# Tuning an antibody Fv against a DUF1893 protein

The starting design was an antibody Fv modelled against the helices and loops of a DUF1893 domain-containing protein from unclassified Chloroflexota. All structures and outcomes here were computed, not measured.

Target sequence: MSDLELAKQTLRADSLAFAIAKDGVVLRTGTRDGIGELIEALDELGVAARGASLADKIVGKAVAMVARRAGIRAVYSPLASAAARDALALDHISLDCDRLVPLILNKRNDGPCPMERLTMPISNSDEAVAALREFIRPKA

Starting design: VH: QVQLVQSGAEVKKPGSSVKVSCKASGYTFTYFIISWVRQAPGQGLEWIGGIDPYDDETNYNAKFQGRVTITVDKSTTTAYMELSSLRSEDTAVYFCARQTPNDDVAGLDVWGQGTTVTVSS VL: DIQMTQSPSSLSASVGDRVTITCKASQSSSKPVAWYQQKPGKAPKFLIYADDKRVSGVPDRFSGSGSGTDFTLTISSLQPEDFATYFCQQDYNDLLTFGQGTKLEIK

The two are predicted to dock like this:
């Protein structure tokens, strides 16, 4: 069983948002919506995430840029956007998805979701992850 | 620095309307929701509604549906809350507050200073 | 609709005490709970986000915990400046709901 298939099977367990697998073991899982828990998991893994496989329930460009920055090798998602596919392709990261859509849409289905909106103009993964960290960090 | 600055205090008669402004600065206005929250004297916090300036999508507390209109002016980075058919029970401090539209924070991180609206005959 | 039931509604405690404030949601939400501190005559201050994360500048004596429908805010060693009213808040289908508040008085 490949690391990607292990991550995919783990994701299909109830209530998971993502699973990260490498060398035949699950390294991290998460359950929260949003991108913050994924960023934390990859930060905690550090270099151990290089060459890992990621399964995530929704892969838009934000997830793609985080995966690129972390050195992920392969991605699975039930739902992915063309923007995510194109971003992953720049670093030769394989994508396996059940559905491919032009964009991850907002709740009204009439425009891009907030993280697609934020990452659409950004091509550099370091810049994209920096923008995402600021976007999810409260001010006060 | 992120700031929300609200318009000044209002004294209104029952049956009239009030429109409170909230000028945002220090961030990209279309990236964050503006929510409105009120607090009657001695009471807790009550969410009125919010608006996403990216697409003008609004959500309202059902209690205020039909009496409240929340709008934005992107060119001045200003949000507005208008409450009509005012009653004495609407006497409160009205706050605007900034909210990220994603699930990671799910809170109101920057608040305006508040606008006192007094409804009396 | 989510209703947030906060307890206790008021609390008196001494400097140095450990205090715990609880919130119970009527329904589970996939979105996290936030906590706010409000001093008289001031806007609320964002204190805890994502159930258990402190906003920058919040002292480490404040901690949040919980999941599902049950959430707590703990102050591990009460200080005089912690006299305030505390609110929890949850987001359910983009409708925000606050708890009724807990007024914390210092003896």
């Amino acid at each position: 069983m490949s690391d990607l298939e292990l991550a995919k099977q783990t994701l299909r367990a109830d209530s998971l948002a993502f699973a990260i697998a490498k060398d035949g073991v699950v390294l991290r899982t998460g359950t929260r919506d949003g991108i913050g828990e994924l960023i934390e998991a990859l930060d905690e893994l550090g270099v151990a995430a290089r060459g890992a496989s990621l399964a995530d329930k929704i892969v838009g460009k934000a997830v793609a840029m985080v995966a690129r920055r972390a050195g992920i090798r392969a991605v699975y998602s039930p739902l992915a956007s063309a923007a995510a596919r194109d971003a992953l392709a720049l670093d030769h990261i394989s994508l396996d998805c059940d559905r491919l859509v032009p964009l991850i849409l907002n709740k009204r289905n009439d425009g891009p979701c907030p993280m697609e909106r934020l990452t659409m103009p950004i091509s550099n993964s370091d810049e994209a992850v920096a923008a995402l960290r600021e976007f999810i960090r409260p001010k006060a | 620095q992120v700031q929300l600055v609200q318009s000044g205090a209002e004294v209104k008669k029952p049956g009239s309307s009030v429109k409170v402004s909230c000028k945002a600065s220090g961030y990209t206005f279309t990236y964050f929701i503006i929510s409105w929250v009120r607090q009657a004297p001695g009471q807790g916090l009550e969410w009125i509604g919010g608006i996403d300036p990216y697409d003008d999508e609004t959500n309202y507390n059902a209690k205020f549906q039909g009496r409240v209109t929340i709008t934005v002016d992107k060119s001045t980075t200003t949000a507005y809350m208008e409450l009509s058919s005012l009653r004495s029970e609407d006497t409160a401090v009205y706050f605007c507050a900034r909210q990220t539209p994603n699930d990671d924070v799910a809170g109101l991180d920057v608040w305006g200073q508040g606008t006192t609206v007094t409804v009396s005959s | 609709d989510i209703q947030m039931t906060q307890s206790p509604s008021s609390l008196s405690a001494s400097v140095g005490d450990r205090v715990t404030i609880t919130c119970k949601a009527s329904q589970s939400s996939s979105k996290p709970v936030a906590w706010y501190q409000q001093k008289p005559g001031k806007a609320p201050k964002f204190l805890i986000y994502a159930d258990d994360k402190r906003v920058s500048g919040v002292p480490d004596r404040f901690s949040g915990s919980g999941s599902g429908t049950d959430f707590t805010l703990t102050i591990s060693s009460l200080q005089p400046e912690d006299f305030a009213t505390y609110f929890c808040q949850q987001d359910y289908n983009d409708l925000l709901t606050f708890g009724q508040g807990t007024k914390l008085e210092i003896k």

The prefixes H: and L: mark the binder's heavy and light chains, and target residues have no prefix. Numbering is sequential along each chain.

CDR-H3 sat at the centre of the site, with H:P101 against P114 and F135, H:D104 hydrogen-bonded to the backbone of I35 and G36, and H:V105 against I136 and P138. CDR-H1 covered L118 and F135, while CDR-H2 met R108 and R117. The light chain reached R32, K107 and the target's C-terminal tail.

Each candidate was built on and compared with the baseline, the best design up to that point.

## Candidate 1: H:E57->Y

The predicted binding call for H:E57->Y was a large gain. In CDR-H2, glutamate had both rested against R108 and formed a salt bridge with it. Tyrosine kept only the packing. Its ring may have offered arginine a broader surface while removing negative charge from the vicinity of D110. This candidate became the baseline.

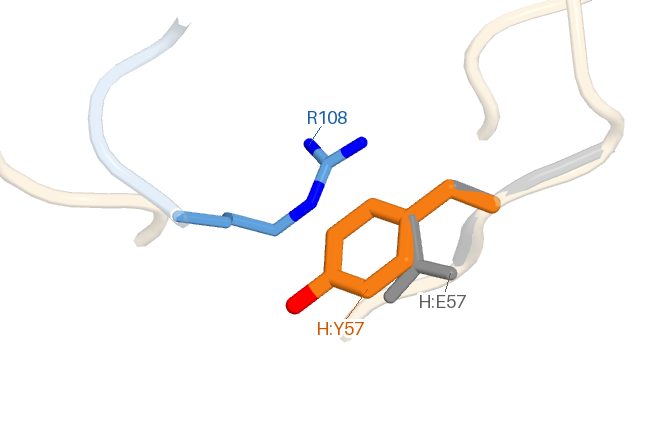
H:E57->Y beside R108, with the old side chain in gray (laid onto the new pose), the new one in orange and the target in blue. The close-ups each come from a single predicted structure, whose polar contacts are dashed; the text goes by what most predictions agree on, which may be fewer bonds.

## Candidate 2: H:Y57->I

With H:Y57->I in place, predicted binding fell. Where tyrosine had lain against R108, isoleucine only grazed R108 and D110. A short, branched side chain apparently lacked the reach for this loop, so tyrosine stayed.

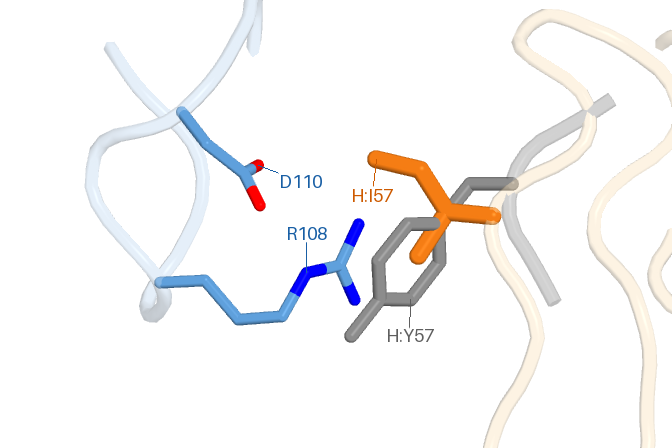
H:Y57->I with R108 and D110.

## Candidate 3: L:K53->R

The bottom line on L:K53->R was essentially unchanged predicted binding. Arginine in CDR-L2 formed a salt bridge with E40 but, like the lysine, sat near positively charged R32. Elsewhere, H:N102 lost a hydrogen bond that it made to the F135 backbone in the baseline. These effects may have cancelled, and the substitution was not kept.

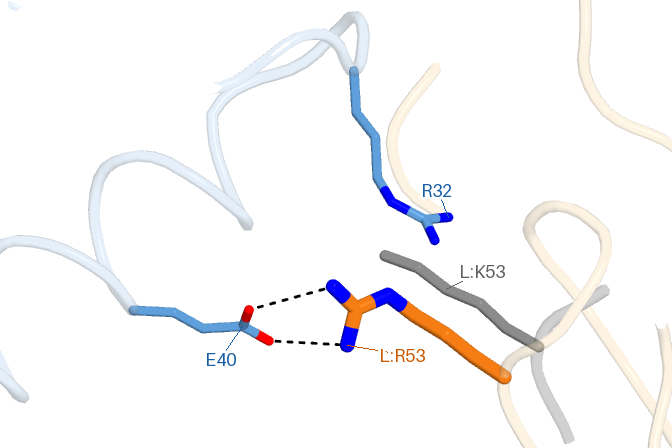
L:K53->R with R32 and E40.

## Candidate 4: H:Y54->L + L:D52->R + L:V55->W

The binder was modified through H:Y54->L + L:D52->R + L:V55->W, and its predicted affinity fell sharply. Previously, H:Y54 had leaned on R117, while in CDR-L2, L:D52 had paired with R32 and L:V55 had touched A140. The variant could not be placed reliably on the target, so its contacts were unknown. Repulsion from R32 was plausible, but no single substitution could be blamed. The baseline stood.

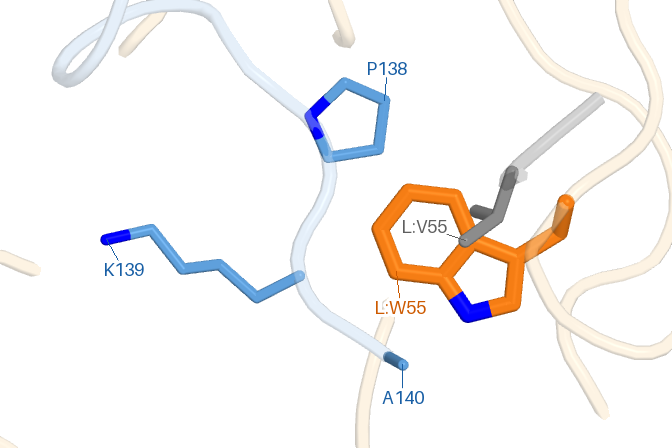
L:V55->W with P138, K139 and A140.

## Candidate 5: H:Y57->K

For H:Y57->K, the computed binding call was no real change. Lysine gave up the packing on R108 and brought a like charge near it, but formed a salt bridge with D110. Taken together, the variants suggested that this position favored a far-reaching side chain without negative charge. Tyrosine was retained.

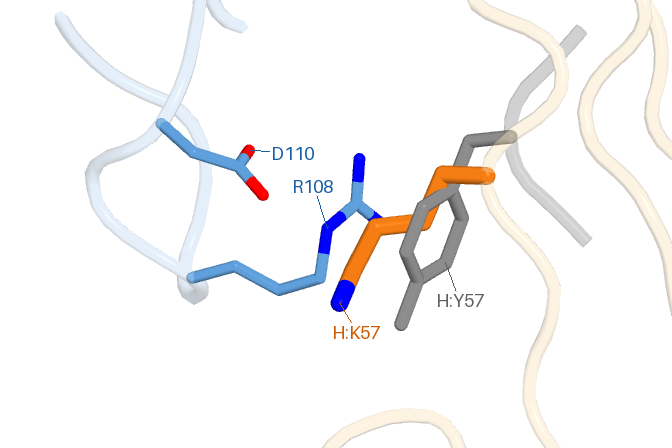
H:Y57->K with R108 and D110.

## Candidate 6: H:D103->W

With H:D103->W in place, modelled binding fell steeply. The CDR-H3 aspartate had rested against D33 despite their like charges. Tryptophan instead contacted P114, M115, F135 and I136, while H:N102 lost its hydrogen bond to F135 and H:D104 lost contact with I136. The large ring probably gained its hydrophobic contacts by displacing its neighbours. It was discarded.

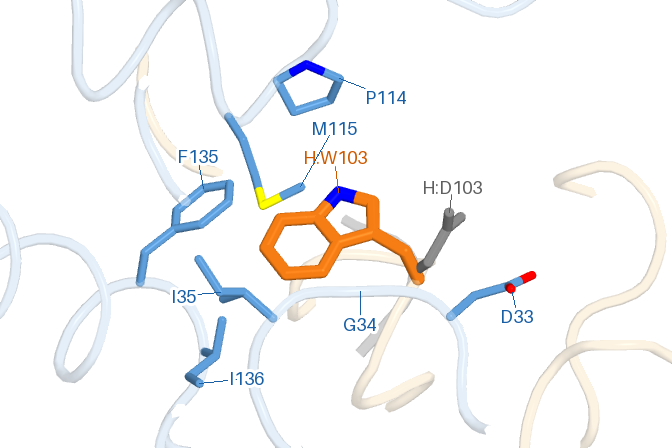
H:D103->W with D33, P114, M115, F135 and I136.

## Candidate 7: H:P101->W

The verdict on H:P101->W was much poorer predicted binding. Tryptophan touched P114 and F135, as proline had, but the H:N102 bond to F135 and the H:D104 contact with I136 again disappeared. Proline's compact ring restricts the backbone and may have held CDR-H3 in shape. Proline stayed.

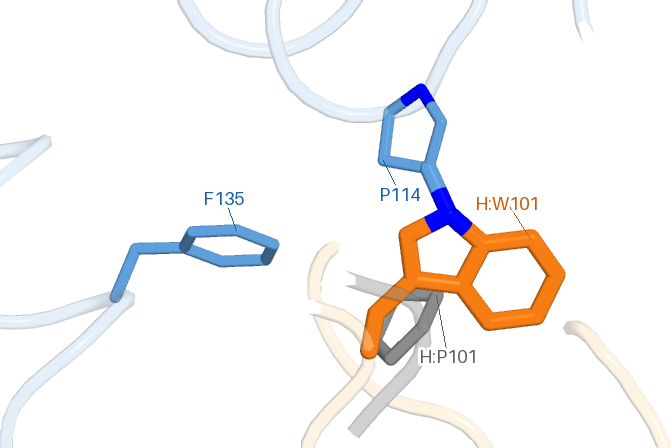
H:P101->W with P114 and F135.

## Candidate 8: H:N102->D

When the binder was altered through H:N102->D, its expected affinity dropped sharply. Asparagine had lain against F135 and bonded to its backbone. Aspartate instead contacted G34 and I136 and bonded to the backbone of I35 and G36, taking over much of the role of H:D104. That residue shifted toward R32 and E37, and H:P101 left P114. The added carboxylate seemed to pull the loop out of register, and it was not kept.

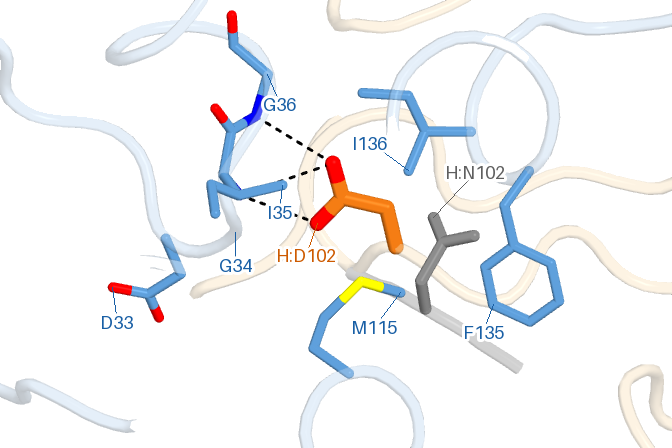
H:N102->D with G34, I35, G36, F135 and I136.

## Candidate 9: L:K31->E

The predicted binding call for L:K31->E was a gain. The CDR-L1 lysine had faced another positive residue, K107. Glutamate formed a salt bridge with K107, and H:D103 gained one with it too. Turning repulsion into attraction was the likely benefit, and the substitution joined H:E57->Y in the baseline.

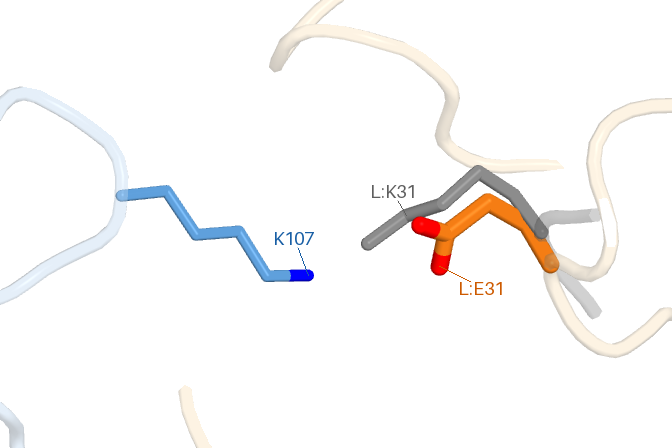
L:K31->E with K107.

## Candidate 10: H:Y31->I + H:F32->M + H:V105->Y

With H:Y31->I + H:F32->M + H:V105->Y in place, computed binding fell a long way. In CDR-H1, isoleucine kept the L118 contact and added F135, while methionine stayed on F135. In CDR-H3, valine had fitted against I136 and P138, but tyrosine merely brushed I136. H:N102 also lost its M115 contact and its bond to F135, and H:D103 left D33. A disturbed CDR-H3 was a possible cause, although the substitutions' effects could not be separated. None was carried forward.

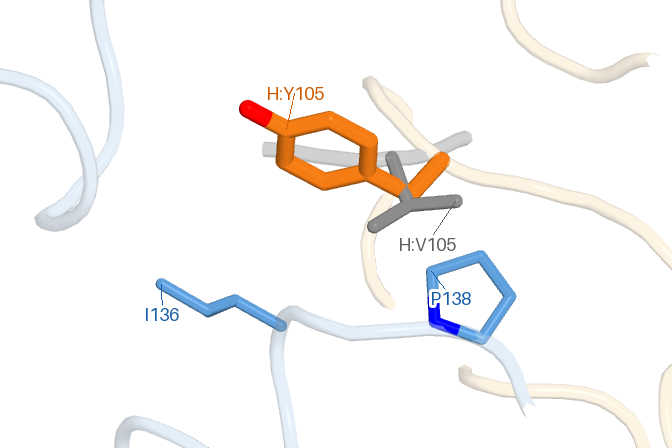
H:V105->Y with I136 and P138.

## Candidate 11: H:N102->M

The bottom line on H:N102->M was far weaker predicted binding. Methionine kept asparagine's contacts with M115 and F135 and added I136, but its side chain could not donate a hydrogen bond to the F135 backbone. H:D103 also drew away from D33, and H:D104 stopped packing against I35. Extra hydrophobic bulk apparently suited this position poorly. The baseline was unchanged.

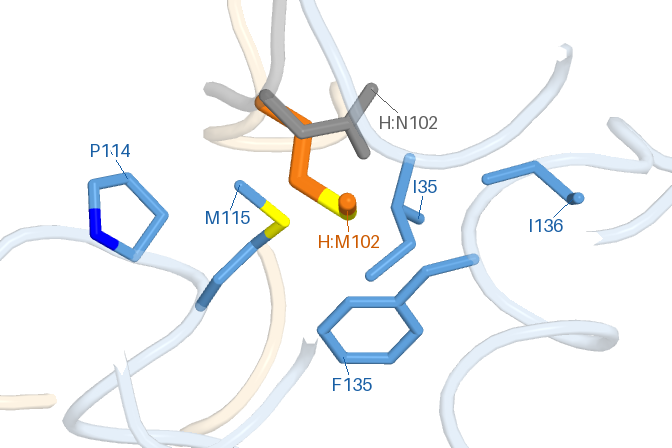
H:N102->M with I35, P114, M115, F135 and I136.

## Candidate 12: L:D94->G

The binder was modified through L:D94->G, and its modelled affinity held about steady. This CDR-L3 aspartate had paired with K107 in the starting design but had no lasting target contact in the current baseline. Glycine had none either. A salt bridge between L:K53 and E40, which came and went among the models, was lost without evident cost. Aspartate remained.

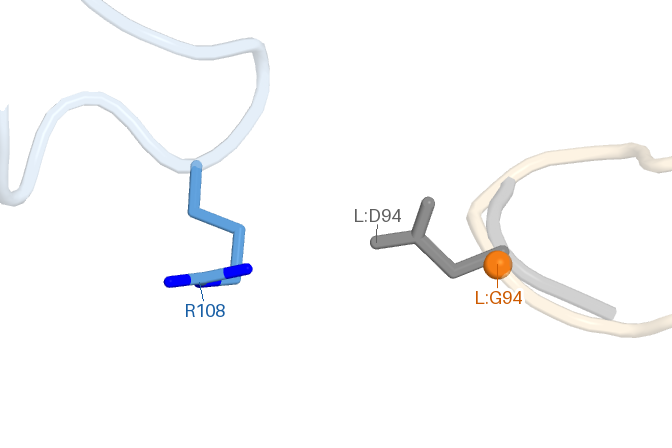
L:D94->G with R108.

## Candidate 13: H:F32->Y

The computed binding call for H:F32->Y was no appreciable change. Both rings rested on F135, suggesting that the added hydroxyl mattered little. The bridge between L:K53 and E40 again disappeared. Phenylalanine was kept.

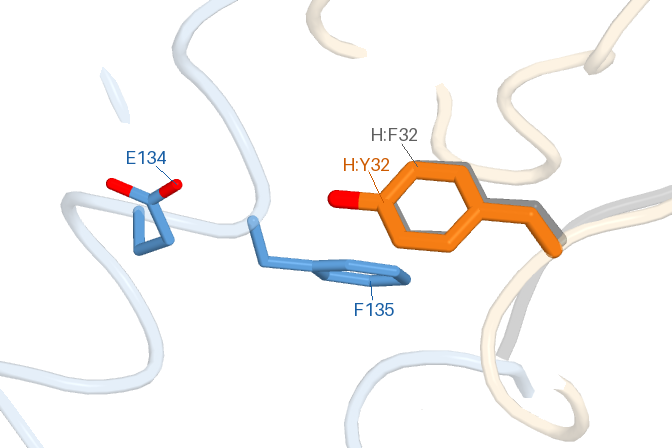
H:F32->Y with E134 and F135.

## Candidate 14: H:T100->N + H:N102->S + H:L108->I

With H:T100->N + H:N102->S + H:L108->I in place, predicted binding rose. Within CDR-H3, serine still touched F135 but gave up the M115 contact and the hydrogen bond. H:N100 now bonded to the F135 backbone, where threonine had made no stable contact. Neither H:L108 nor H:I108 consistently touched the target.

Elsewhere, H:Y54 gained contact with P112 and L:V55 with A140, while H:T30 lost its backbone hydrogen bond to R117. Relocating the F135 bond may have seated the loop better, but the credit belonged to the set. All three substitutions entered the baseline.

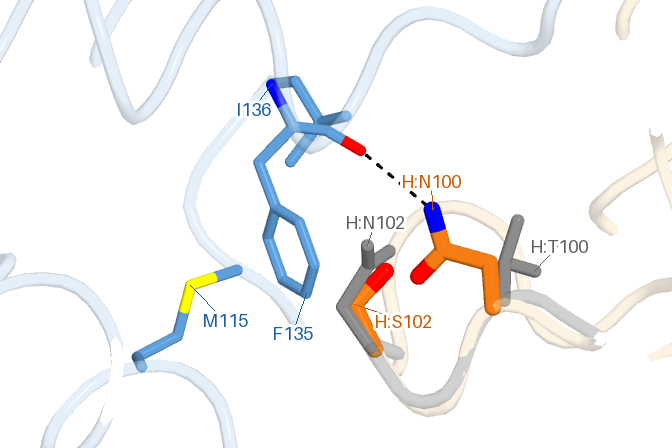
H:T100->N + H:N102->S with M115, F135 and I136.

## Candidate 15: H:P101->I + L:Y49->H + L:A50->W

The verdict on H:P101->I + L:Y49->H + L:A50->W was poorer predicted binding. Isoleucine kept proline's contact with P114 but lost F135. The framework tyrosine had covered P138, which histidine hardly reached. In CDR-L2, alanine had skimmed R32, and tryptophan found no steady partner. H:T30 regained its bond to R117, but H:D103 lost its bridge to K107 and H:V2 left K139. Thinner packing probably contributed, though no substitution was tested alone. The set was dropped.

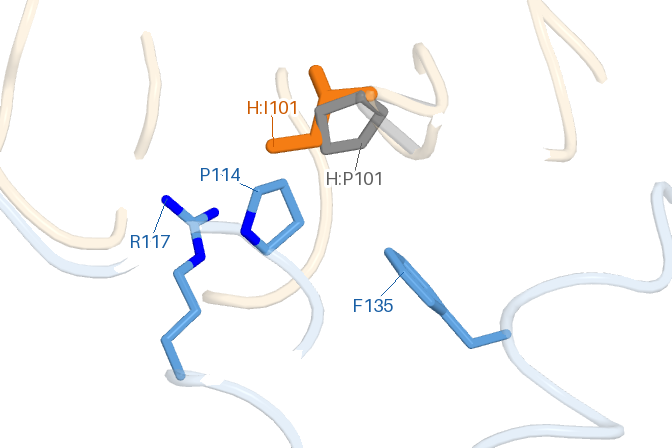
H:P101->I with P114, R117 and F135.

## Candidate 16: H:Y31->R

When the binder was changed through H:Y31->R, its expected affinity stayed about level. Arginine lay against L118 as tyrosine had, presumably through its aliphatic stem, and H:T30 recovered its bond to R117. An aromatic ring seemed unnecessary here, but the baseline kept tyrosine.

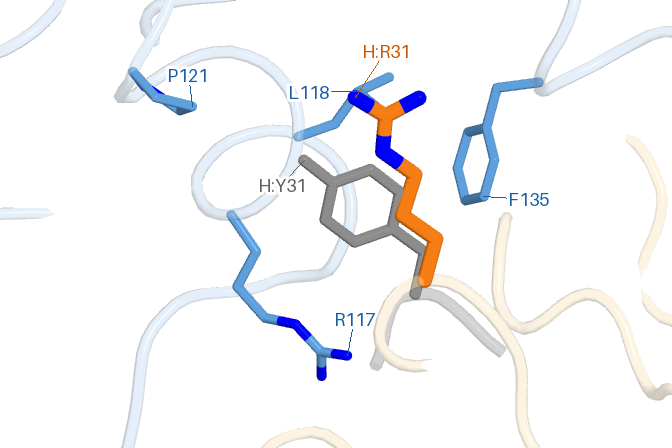
H:Y31->R with R117, L118, P121 and F135.

## The final design and what the target favored

Candidate 14 was the best overall, with predicted binding far better than that of the starting design. It carried H:E57->Y + H:T100->N + H:N102->S + H:L108->I + L:K31->E.

Final design: VH: QVQLVQSGAEVKKPGSSVKVSCKASGYTFTYFIISWVRQAPGQGLEWIGGIDPYDDYTNYNAKFQGRVTITVDKSTTTAYMELSSLRSEDTAVYFCARQNPSDDVAGIDVWGQGTTVTVSS VL: DIQMTQSPSSLSASVGDRVTITCKASQSSSEPVAWYQQKPGKAPKFLIYADDKRVSGVPDRFSGSGSGTDFTLTISSLQPEDFATYFCQQDYNDLLTFGQGTKLEIK

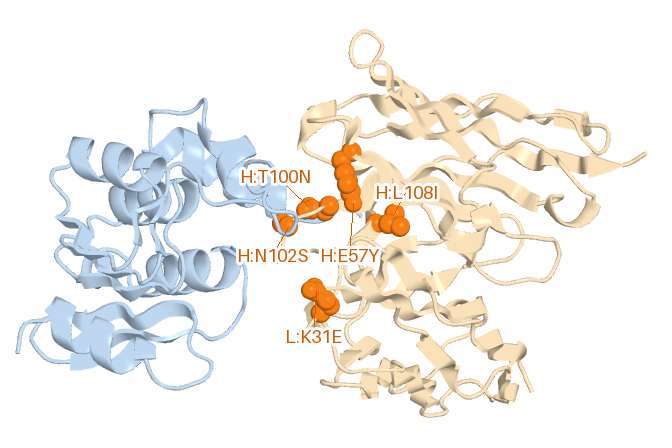
The final complex, with the target in pale blue, the binder in pale orange and the side chains that differ from the start as orange spheres.

The predictions favored compact side chains in CDR-H3. These included proline at H:101 against P114 and F135, a small neutral polar residue at H:102, and an asparagine able to bond to the F135 backbone. H:D104, on the backbone of I35 and G36, and H:V105, against I136 and P138, completed this core, although neither was varied alone.

Around the core, the predictions favored tyrosine or lysine at H:57 beside R108 and D110, and an acidic residue at L:31 facing K107. Phenylalanine or tyrosine served at H:32, and tyrosine or arginine at H:31.

They argued against a short branched or acidic residue at H:57, another carboxylate at H:102, and larger hydrophobic side chains from H:101 to H:103, where added bulk repeatedly cost the loop contacts it already had.